The target is the beta-lactamase-inhibitor-like PepSY-like domain-containing protein from Bacteroidota.

Target sequence: MKRPLIKIFKSPPKSVPEAIQKVLLSHFPGAINIDWEQKKVSYEAIFYMNDIEHIARFSHEGILKEYKKNLWPSELPKEIADECNKLGEIMNAIVILRKENRFFEVIIRDPALKRNLLLFNENGDLLDSHKL

Starting binder: MLSDTKDAQVFGHYEKDEDGEWVLKVRVRFKKDGKVESEIYRPYDALPDDIEFDPETEEFYRIN

This is the structural model for those sequences.
Amino acid sequence: MKRPLIKIFKSPPKSVPEAIQKVLLSHFPGAINIDWEQKKVSYEAIFYMNDIEHIARFSHEGILKEYKKNLWPSELPKEIADECNKLGEIMNAIVILRKENRFFEVIIRDPALKRNLLLFNENGDLLDSHKL
Amino acid sequence: MLSDTKDAQVFGHYEKDEDGEWVLKVRVRFKKDGKVESEIYRPYDALPDDIEFDPETEEFYRIN
């Protein structure tokens, strides 16, 4: 009941400077189905590799600031997966790379069927928790 | 990945909106004959003519 209503529209192609497009492909040479968005201070690409969604955010100068990759639950570090499974059912998992720091973002559904967003560092420490 | 069925892949992530509320941003890639089509759909207005959404299971399926 609290999940967003899903309505669908086709996302038209967006364009960004050719230099930024080349930077994306240099970082991610297998990227396909690339969908760009210009943010206020950055360019954001959504793309797919091996049928998994990736999101990369670049400065307007072309520096990769953030990279997100969707994970299968089995790809979470064991300590993180074990903690999440104590709290509920793992619904989604994403690894986030920011300036060489790695984080794991996990959505769990607790026994009361409420979703929670959990953020871990790569050592398995819970950094943040939000009810959704 | 939120869902991966014979008819669609569904991805999403949460981010805060201007009011500080968490919003799920969803992307859908529909499949035909088991193969993902090249287009990315965002959930707003309408489904493709031969796709339906089942609100009970929260899955997309193709009408055959």

None of these binders has been made or tested, and all structures and binding effects are predictions.

## Round 1

The edit is Trp22 to Leu, in the binder's third strand, where the indole rests against target Leu117, His130 and Leu132. The modelled interaction gets weaker, so the starting design remains the baseline. The variant cannot be placed reliably, but leucine probably covers this largely nonpolar patch less fully.

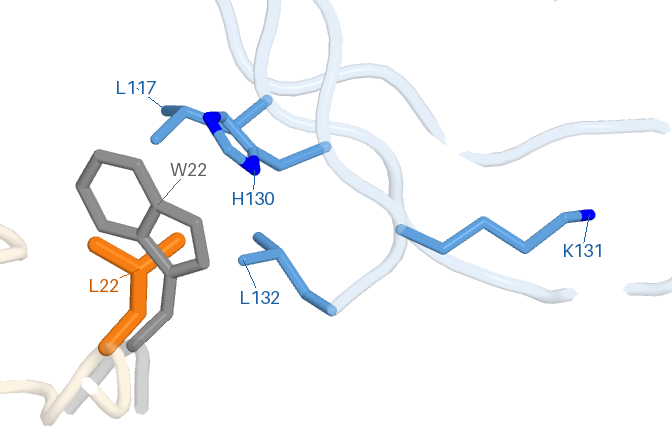
Trp22 to Leu, with the old side chain gray, the new one orange, and target Leu117, His130, Lys131 and Leu132 blue. Here and below, any dashes link polar atoms that lie close in one sampled model; the text follows the consensus of the predictions, so the two can differ.

## Round 2

The edits are Phe11 to Met, Ser38 to Ala, Tyr41 to His and Tyr44 to Phe. Binder Phe11, in the second strand, sits among target Tyr48, Ile52, Glu53 and Asn70. The serine's backbone hydrogen-bonds to target Asn33, and the tyrosines lie along the target's N-terminal loop.

The set is predicted to be severely damaging and is dropped. No dependable binding geometry emerges. Losing broad aromatic surfaces is a plausible cause, though no edit is isolated.

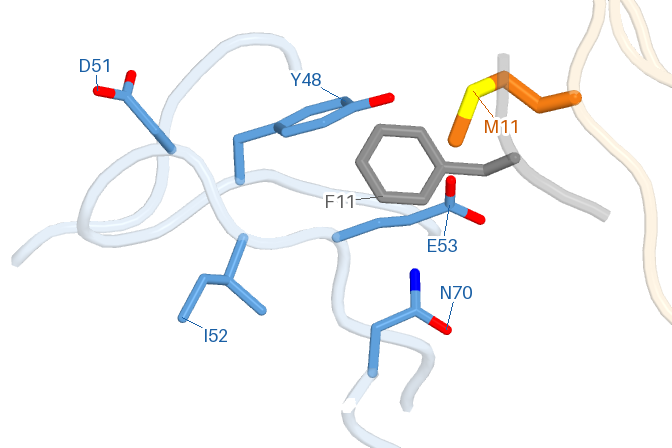
Phe11 to Met beside target Tyr48, Ile52, Glu53 and Asn70.

## Round 3

This round combines Val28 to Met, Ile40 to Trp, Asp45 to Trp and Leu47 to Val. Binder Ile40 pairs its backbone with target Ser11 and contacts target Asn33 and Tyr48. The other three meet target Ile8, the valine only marginally.

The modelled interaction gets much weaker, and the baseline stays. The new contacts are uncertain, but the bulky replacements may crowd the target's N-terminal loop.

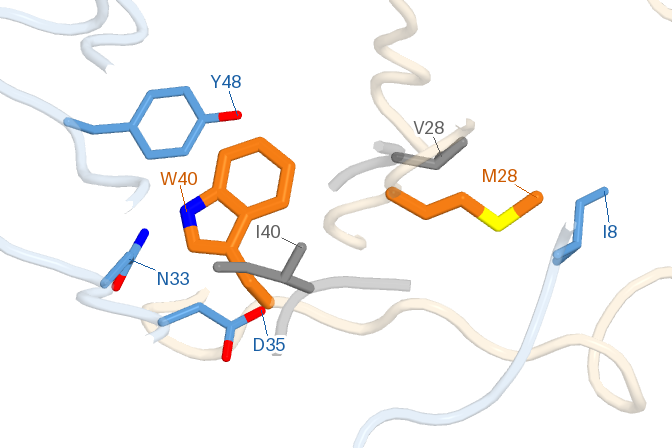
Ile40 to Trp and Val28 to Met, with target Ile8, Asn33, Asp35 and Tyr48.

## Round 4

The edits are Trp22 to Leu, Leu47 to His, Asp50 to Glu and Arg62 to Lys. The tryptophan covers the patch around target Leu117, and binder Leu47, in a loop, touches target Ile8. The other two have no consistent partner.

The combination is predicted to be advantageous and becomes the baseline. The binder shifts on the target. Its His47 now meets target Arg115 and Leu132, and its Glu50 forms a salt bridge with that arginine. Binder Lys62 pairs backbones with target Arg3, despite their like charges, and leans on target Leu5. Binder Leu22 retains target Leu117. Since that edit hurts alone, the gain probably comes from the other edits and the repositioning.

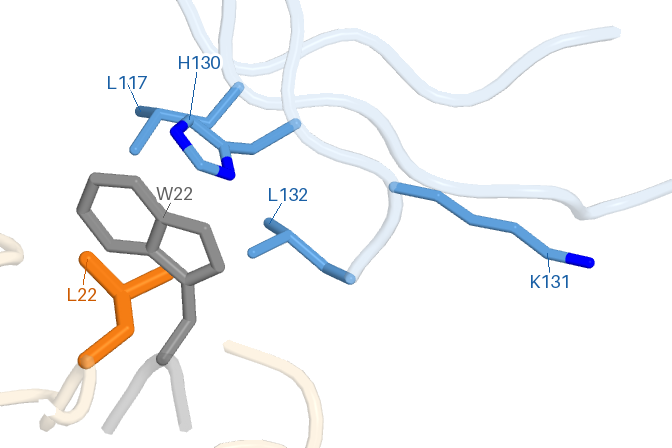
Trp22 to Leu beside target Leu117, His130 and Leu132.

## Round 5

Glu52 to Arg reverses a fifth-strand charge that forms a salt bridge with target Lys2. The modelled interaction gets stronger, and the edit joins the baseline.

The arginine has no lasting target contact, so its own interactions do not explain the gain. The effect may be indirect: binder Gln9 gains packing against target Asp51, and binder Ile40 against target Ile8.

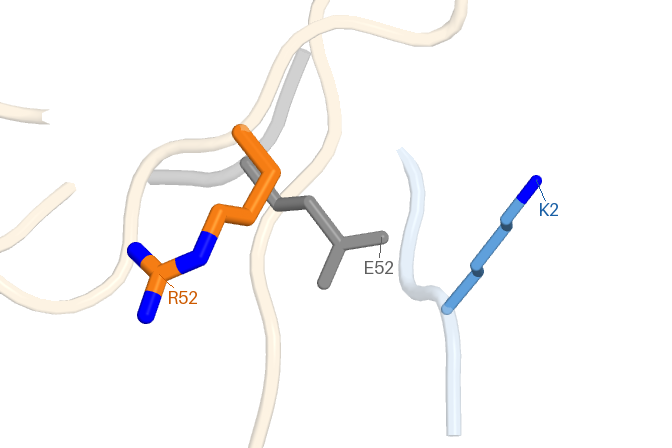
Glu52 to Arg, with target Lys2.

## Round 6

The edits are Gln9 to Phe, Glu39 to Tyr and Ile40 to Leu. The glutamine hydrogen-bonds to the backbone of target Asp51. In the fourth strand, the glutamate bridges to target Lys7 and Lys10, while the isoleucine now pairs backbones with target Ile8.

Together they are predicted to be strongly damaging, and none is kept. Phenylalanine touches target Asp51 without the hydrogen bond, tyrosine offers packing in place of salt bridges, and leucine's backbone pairing moves to target Ile6. Lost polar bonds and the slipped register could both contribute.

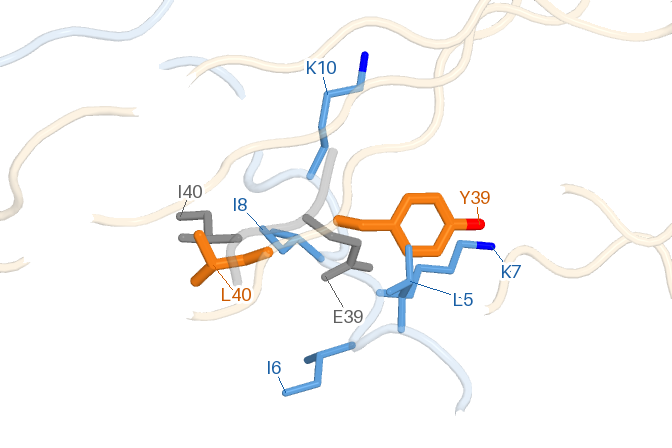
Glu39 to Tyr and Ile40 to Leu, with target Leu5 through Ile8 and Lys10.

## Round 7

Arg27 to Met accompanies Glu39 to Tyr and Ile40 to Asp. Binder Arg27, in the third strand, lies on target Ile46 and pairs with target Glu53. The other two hold target Lys7, Ile8 and Lys10.

A weaker modelled interaction leaves the baseline unchanged. Methionine preserves packing, tyrosine hydrogen-bonds to target Lys7, and aspartate pairs backbones with target Phe9. These contacts probably fail to repay the salt bridges lost at binder positions 27 and 39.

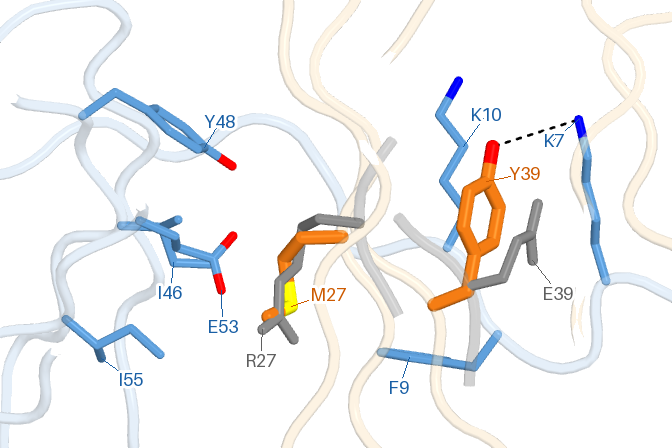
Arg27 to Met and Glu39 to Tyr, with target Lys7, Lys10, Ile46 and Glu53.

## Round 8

The edits are Phe11 to Val, Glu39 to Val and Asp49 to Ala. The ring occupies the site around target Tyr48, and the glutamate pairs with target Lys7 and Lys10. Binder Asp49, in a loop, touches target Met91 and bridges to target Arg109 and Arg115.

The predicted damage is large, and the set is discarded. No trustworthy placement results, but these small nonpolar residues cannot form salt bridges, and valine probably underfills the ring's site.

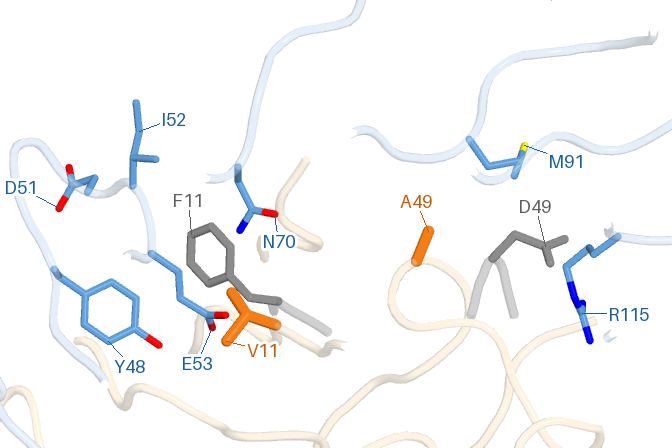
Phe11 to Val and Asp49 to Ala, with target Tyr48, Ile52, Met91 and Arg115.

## Round 9

This round tries Phe11 to Ile, Leu22 to Phe, Arg29 to Leu and Val36 to Ile. Binder Leu22 now touches target His130, while the other three converge on target Tyr48. The arginine also bonds with target Asn33 and Asp51.

The modelled interaction becomes far weaker, so the baseline holds. Without a credible complex, disruption around target Tyr48 is only an inference. All three replacements of binder Phe11 so far fare badly, but always alongside other edits.

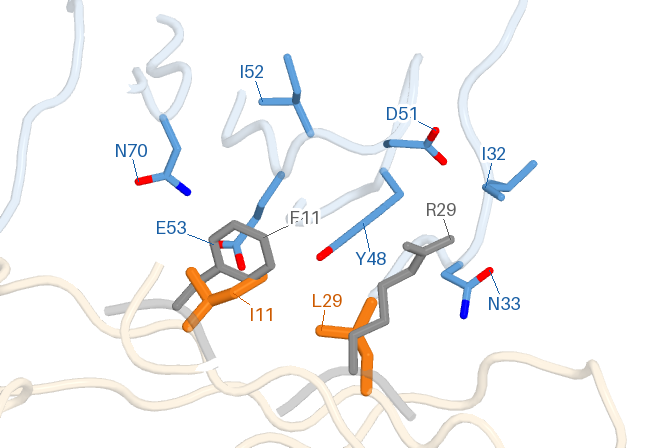
Phe11 to Ile and Arg29 to Leu, with target Asn33, Tyr48, Asp51 and Ile52.

## Round 10

The edits are Glu39 to Phe, Asp54 to Lys and Lys62 to Glu. All three original residues hold the target's N-terminal loop: the glutamate at Lys7 and Lys10, the aspartate at Lys2, and the lysine at Arg3 and Leu5.

This set is predicted to be damaging and is left behind. Phenylalanine packs without salt bridges, binder Lys54 has no regular partner, and binder Glu62 merely grazes the loop, losing its backbone pairing. Lost polar anchors probably outweigh the new contacts nearby.

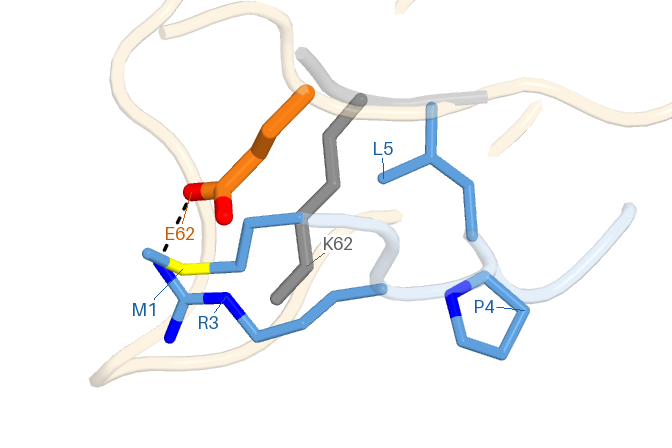
Lys62 to Glu beside target Met1, Arg3, Pro4 and Leu5.

## Round 11

Met1 to Ser comes with His13 to Trp and Arg27 to Trp. Binder Met1 rests on target Trp72, its backbone bonding to target Asn70 and Asn92. The histidine touches target Ile55, and the arginine target Ile46 and Glu53.

The modelled interaction weakens sharply, and the edits are dropped. The variant's placement is unresolved. Two indoles may crowd the target's strands, and neither can replace the arginine's salt bridge.

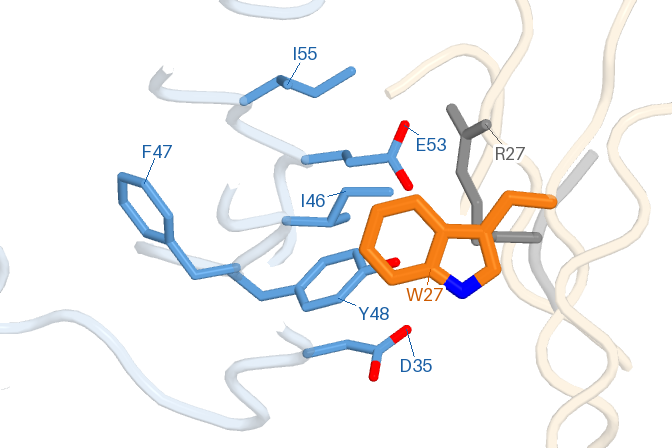
Arg27 to Trp, overlaid on the baseline's pose, with target Ile46, Tyr48, Glu53 and Ile55.

## Round 12

The edits are Asp49 to Gln, Tyr61 to Glu and Lys62 to Leu. The aspartate pairs with target Arg109 and Arg115. In the sixth strand, the tyrosine lies against target Lys2, and the lysine pairs backbones with target Arg3.

Predicted to be highly damaging, the set is not retained. Binder Glu61 gains a salt bridge to target Lys2, but neutral glutamine loses the arginine bridges and leucine loses the backbone pairing. Those losses likely dominate.

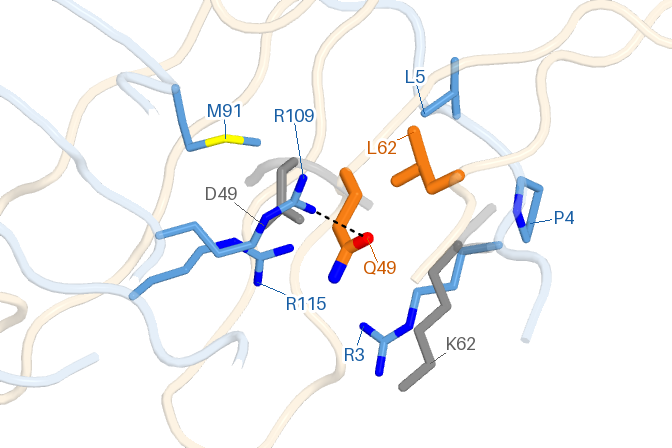
Lys62 to Leu and Asp49 to Gln, with target Arg3, Leu5, Arg109 and Arg115.

## Round 13

Leu2 to Lys changes a first-strand residue resting on target Asn92. The modelled interaction gets much weaker, so leucine stays.

The lysine lies against target Trp72, while binder Met1 loses both that contact and its backbone bond to target Asn70. The long, charged side chain appears to displace its neighbor.

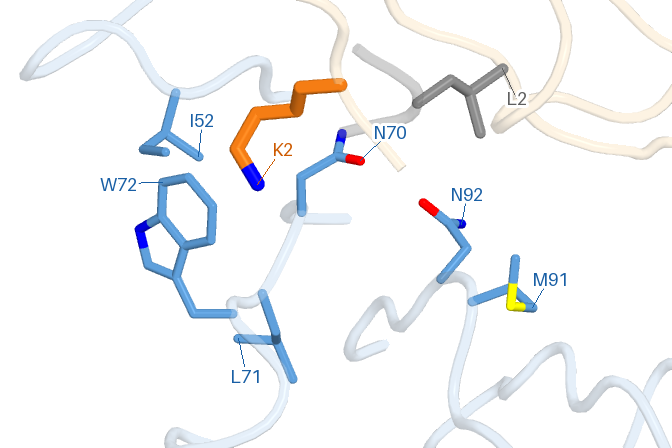
Leu2 to Lys beside target Asn70, Trp72 and Asn92.

## Round 14

The edits are Leu22 to Tyr, Ser38 to Tyr and Glu50 to Asp. The original residues contact target His130, Lys10 and Arg115, respectively. The combination is predicted to be very damaging, and the baseline stands.

The new contacts do not explain this: the tyrosines hydrogen-bond to target His130 and Asp35, and the aspartate reaches target Arg109 and Arg115. The cost may lie elsewhere, since binder Lys25 loses its bridge to target Glu37, and packing is lost at target Ile8 and Ile107.

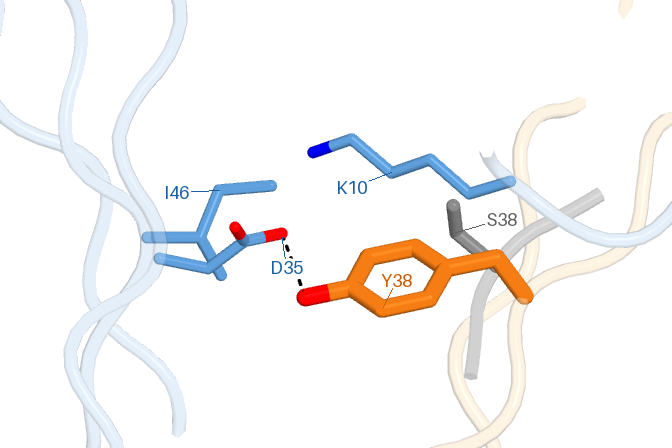
Ser38 to Tyr, with target Lys10, Asp35 and Ile46.

## Round 15

This round combines Val36 to Glu, Ser38 to Glu, His47 to Asp and Lys62 to Arg. Their existing target partners include Tyr48, Lys10, Arg115 and Arg3, respectively.

A far weaker modelled interaction rules the set out. No reliable arrangement shows why, although placing a charge where valine meets the target's aromatic ring could carry a desolvation cost.

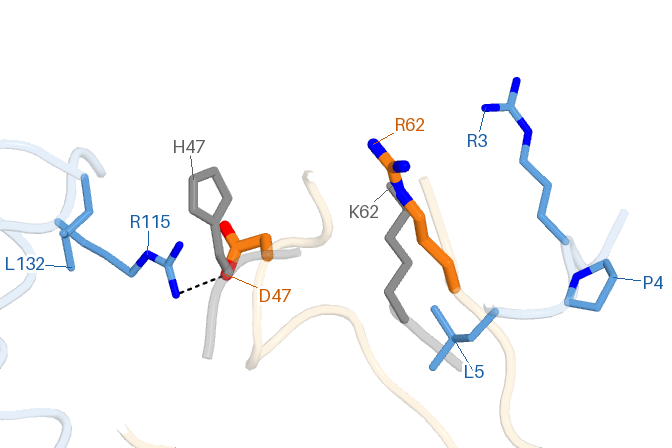
Lys62 to Arg and His47 to Asp, with target Arg3, Leu5, Arg115 and Leu132.

## Round 16

The edits are Ala8 to Val in the second strand, and Asp33 to Asn and Tyr44 to Glu in loops. The aspartate just brushes target Asn33, and the others have no persistent contact in this baseline.

The set is predicted to be advantageous and is kept. None of the new residues steadily touches the target, so contacts leave the gain unexplained.

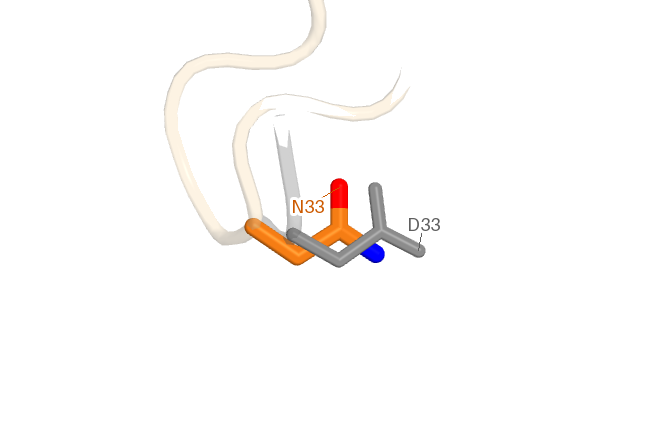
Asp33 to Asn, with no target residue near enough to draw.

## What the predictions favor

The best design carries the edits from rounds 4, 5 and 16, and its modelled interaction is far stronger than the starting binder's.

Final binder: MLSDTKDVQVFGHYEKDEDGELVLKVRVRFKKNGKVESEIYRPEDAHPDEIRFDPETEEFYKIN

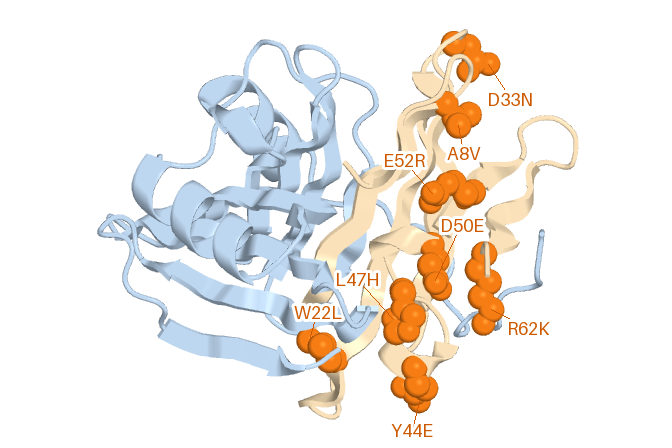
The final complex, with the target pale blue, the binder pale orange, and side chains that differ from the start as orange spheres.

Around target Tyr48, the predictions favor an aromatic ring at binder position 11 and a small nonpolar residue at 36. Binder Arg27 and Arg29 add packing while pairing with target Glu53 and Asp51. At the binder's N-terminus, Met1 and Leu2 suit target Trp72 and Asn92.

The target's basic regions favor well-placed acids: binder Asp49 and Glu50 at the target's Arg109 and Arg115 patch, and binder Glu39 and Asp54 at target Lys7 and Lys2. Binder Ile40 and Lys62 secure the target's N-terminal loop through backbone pairing and aliphatic packing.

Most of these preferences are inferred from grouped edits. The predictions argue against lysine at binder position 2, shrinking position 22 alone in the starting design, removing the ring at 11, and trading the salt bridges at 27, 29, 39 or 49 for neutral packing. They also discourage extra bulk that gains local contacts while loosening established ones.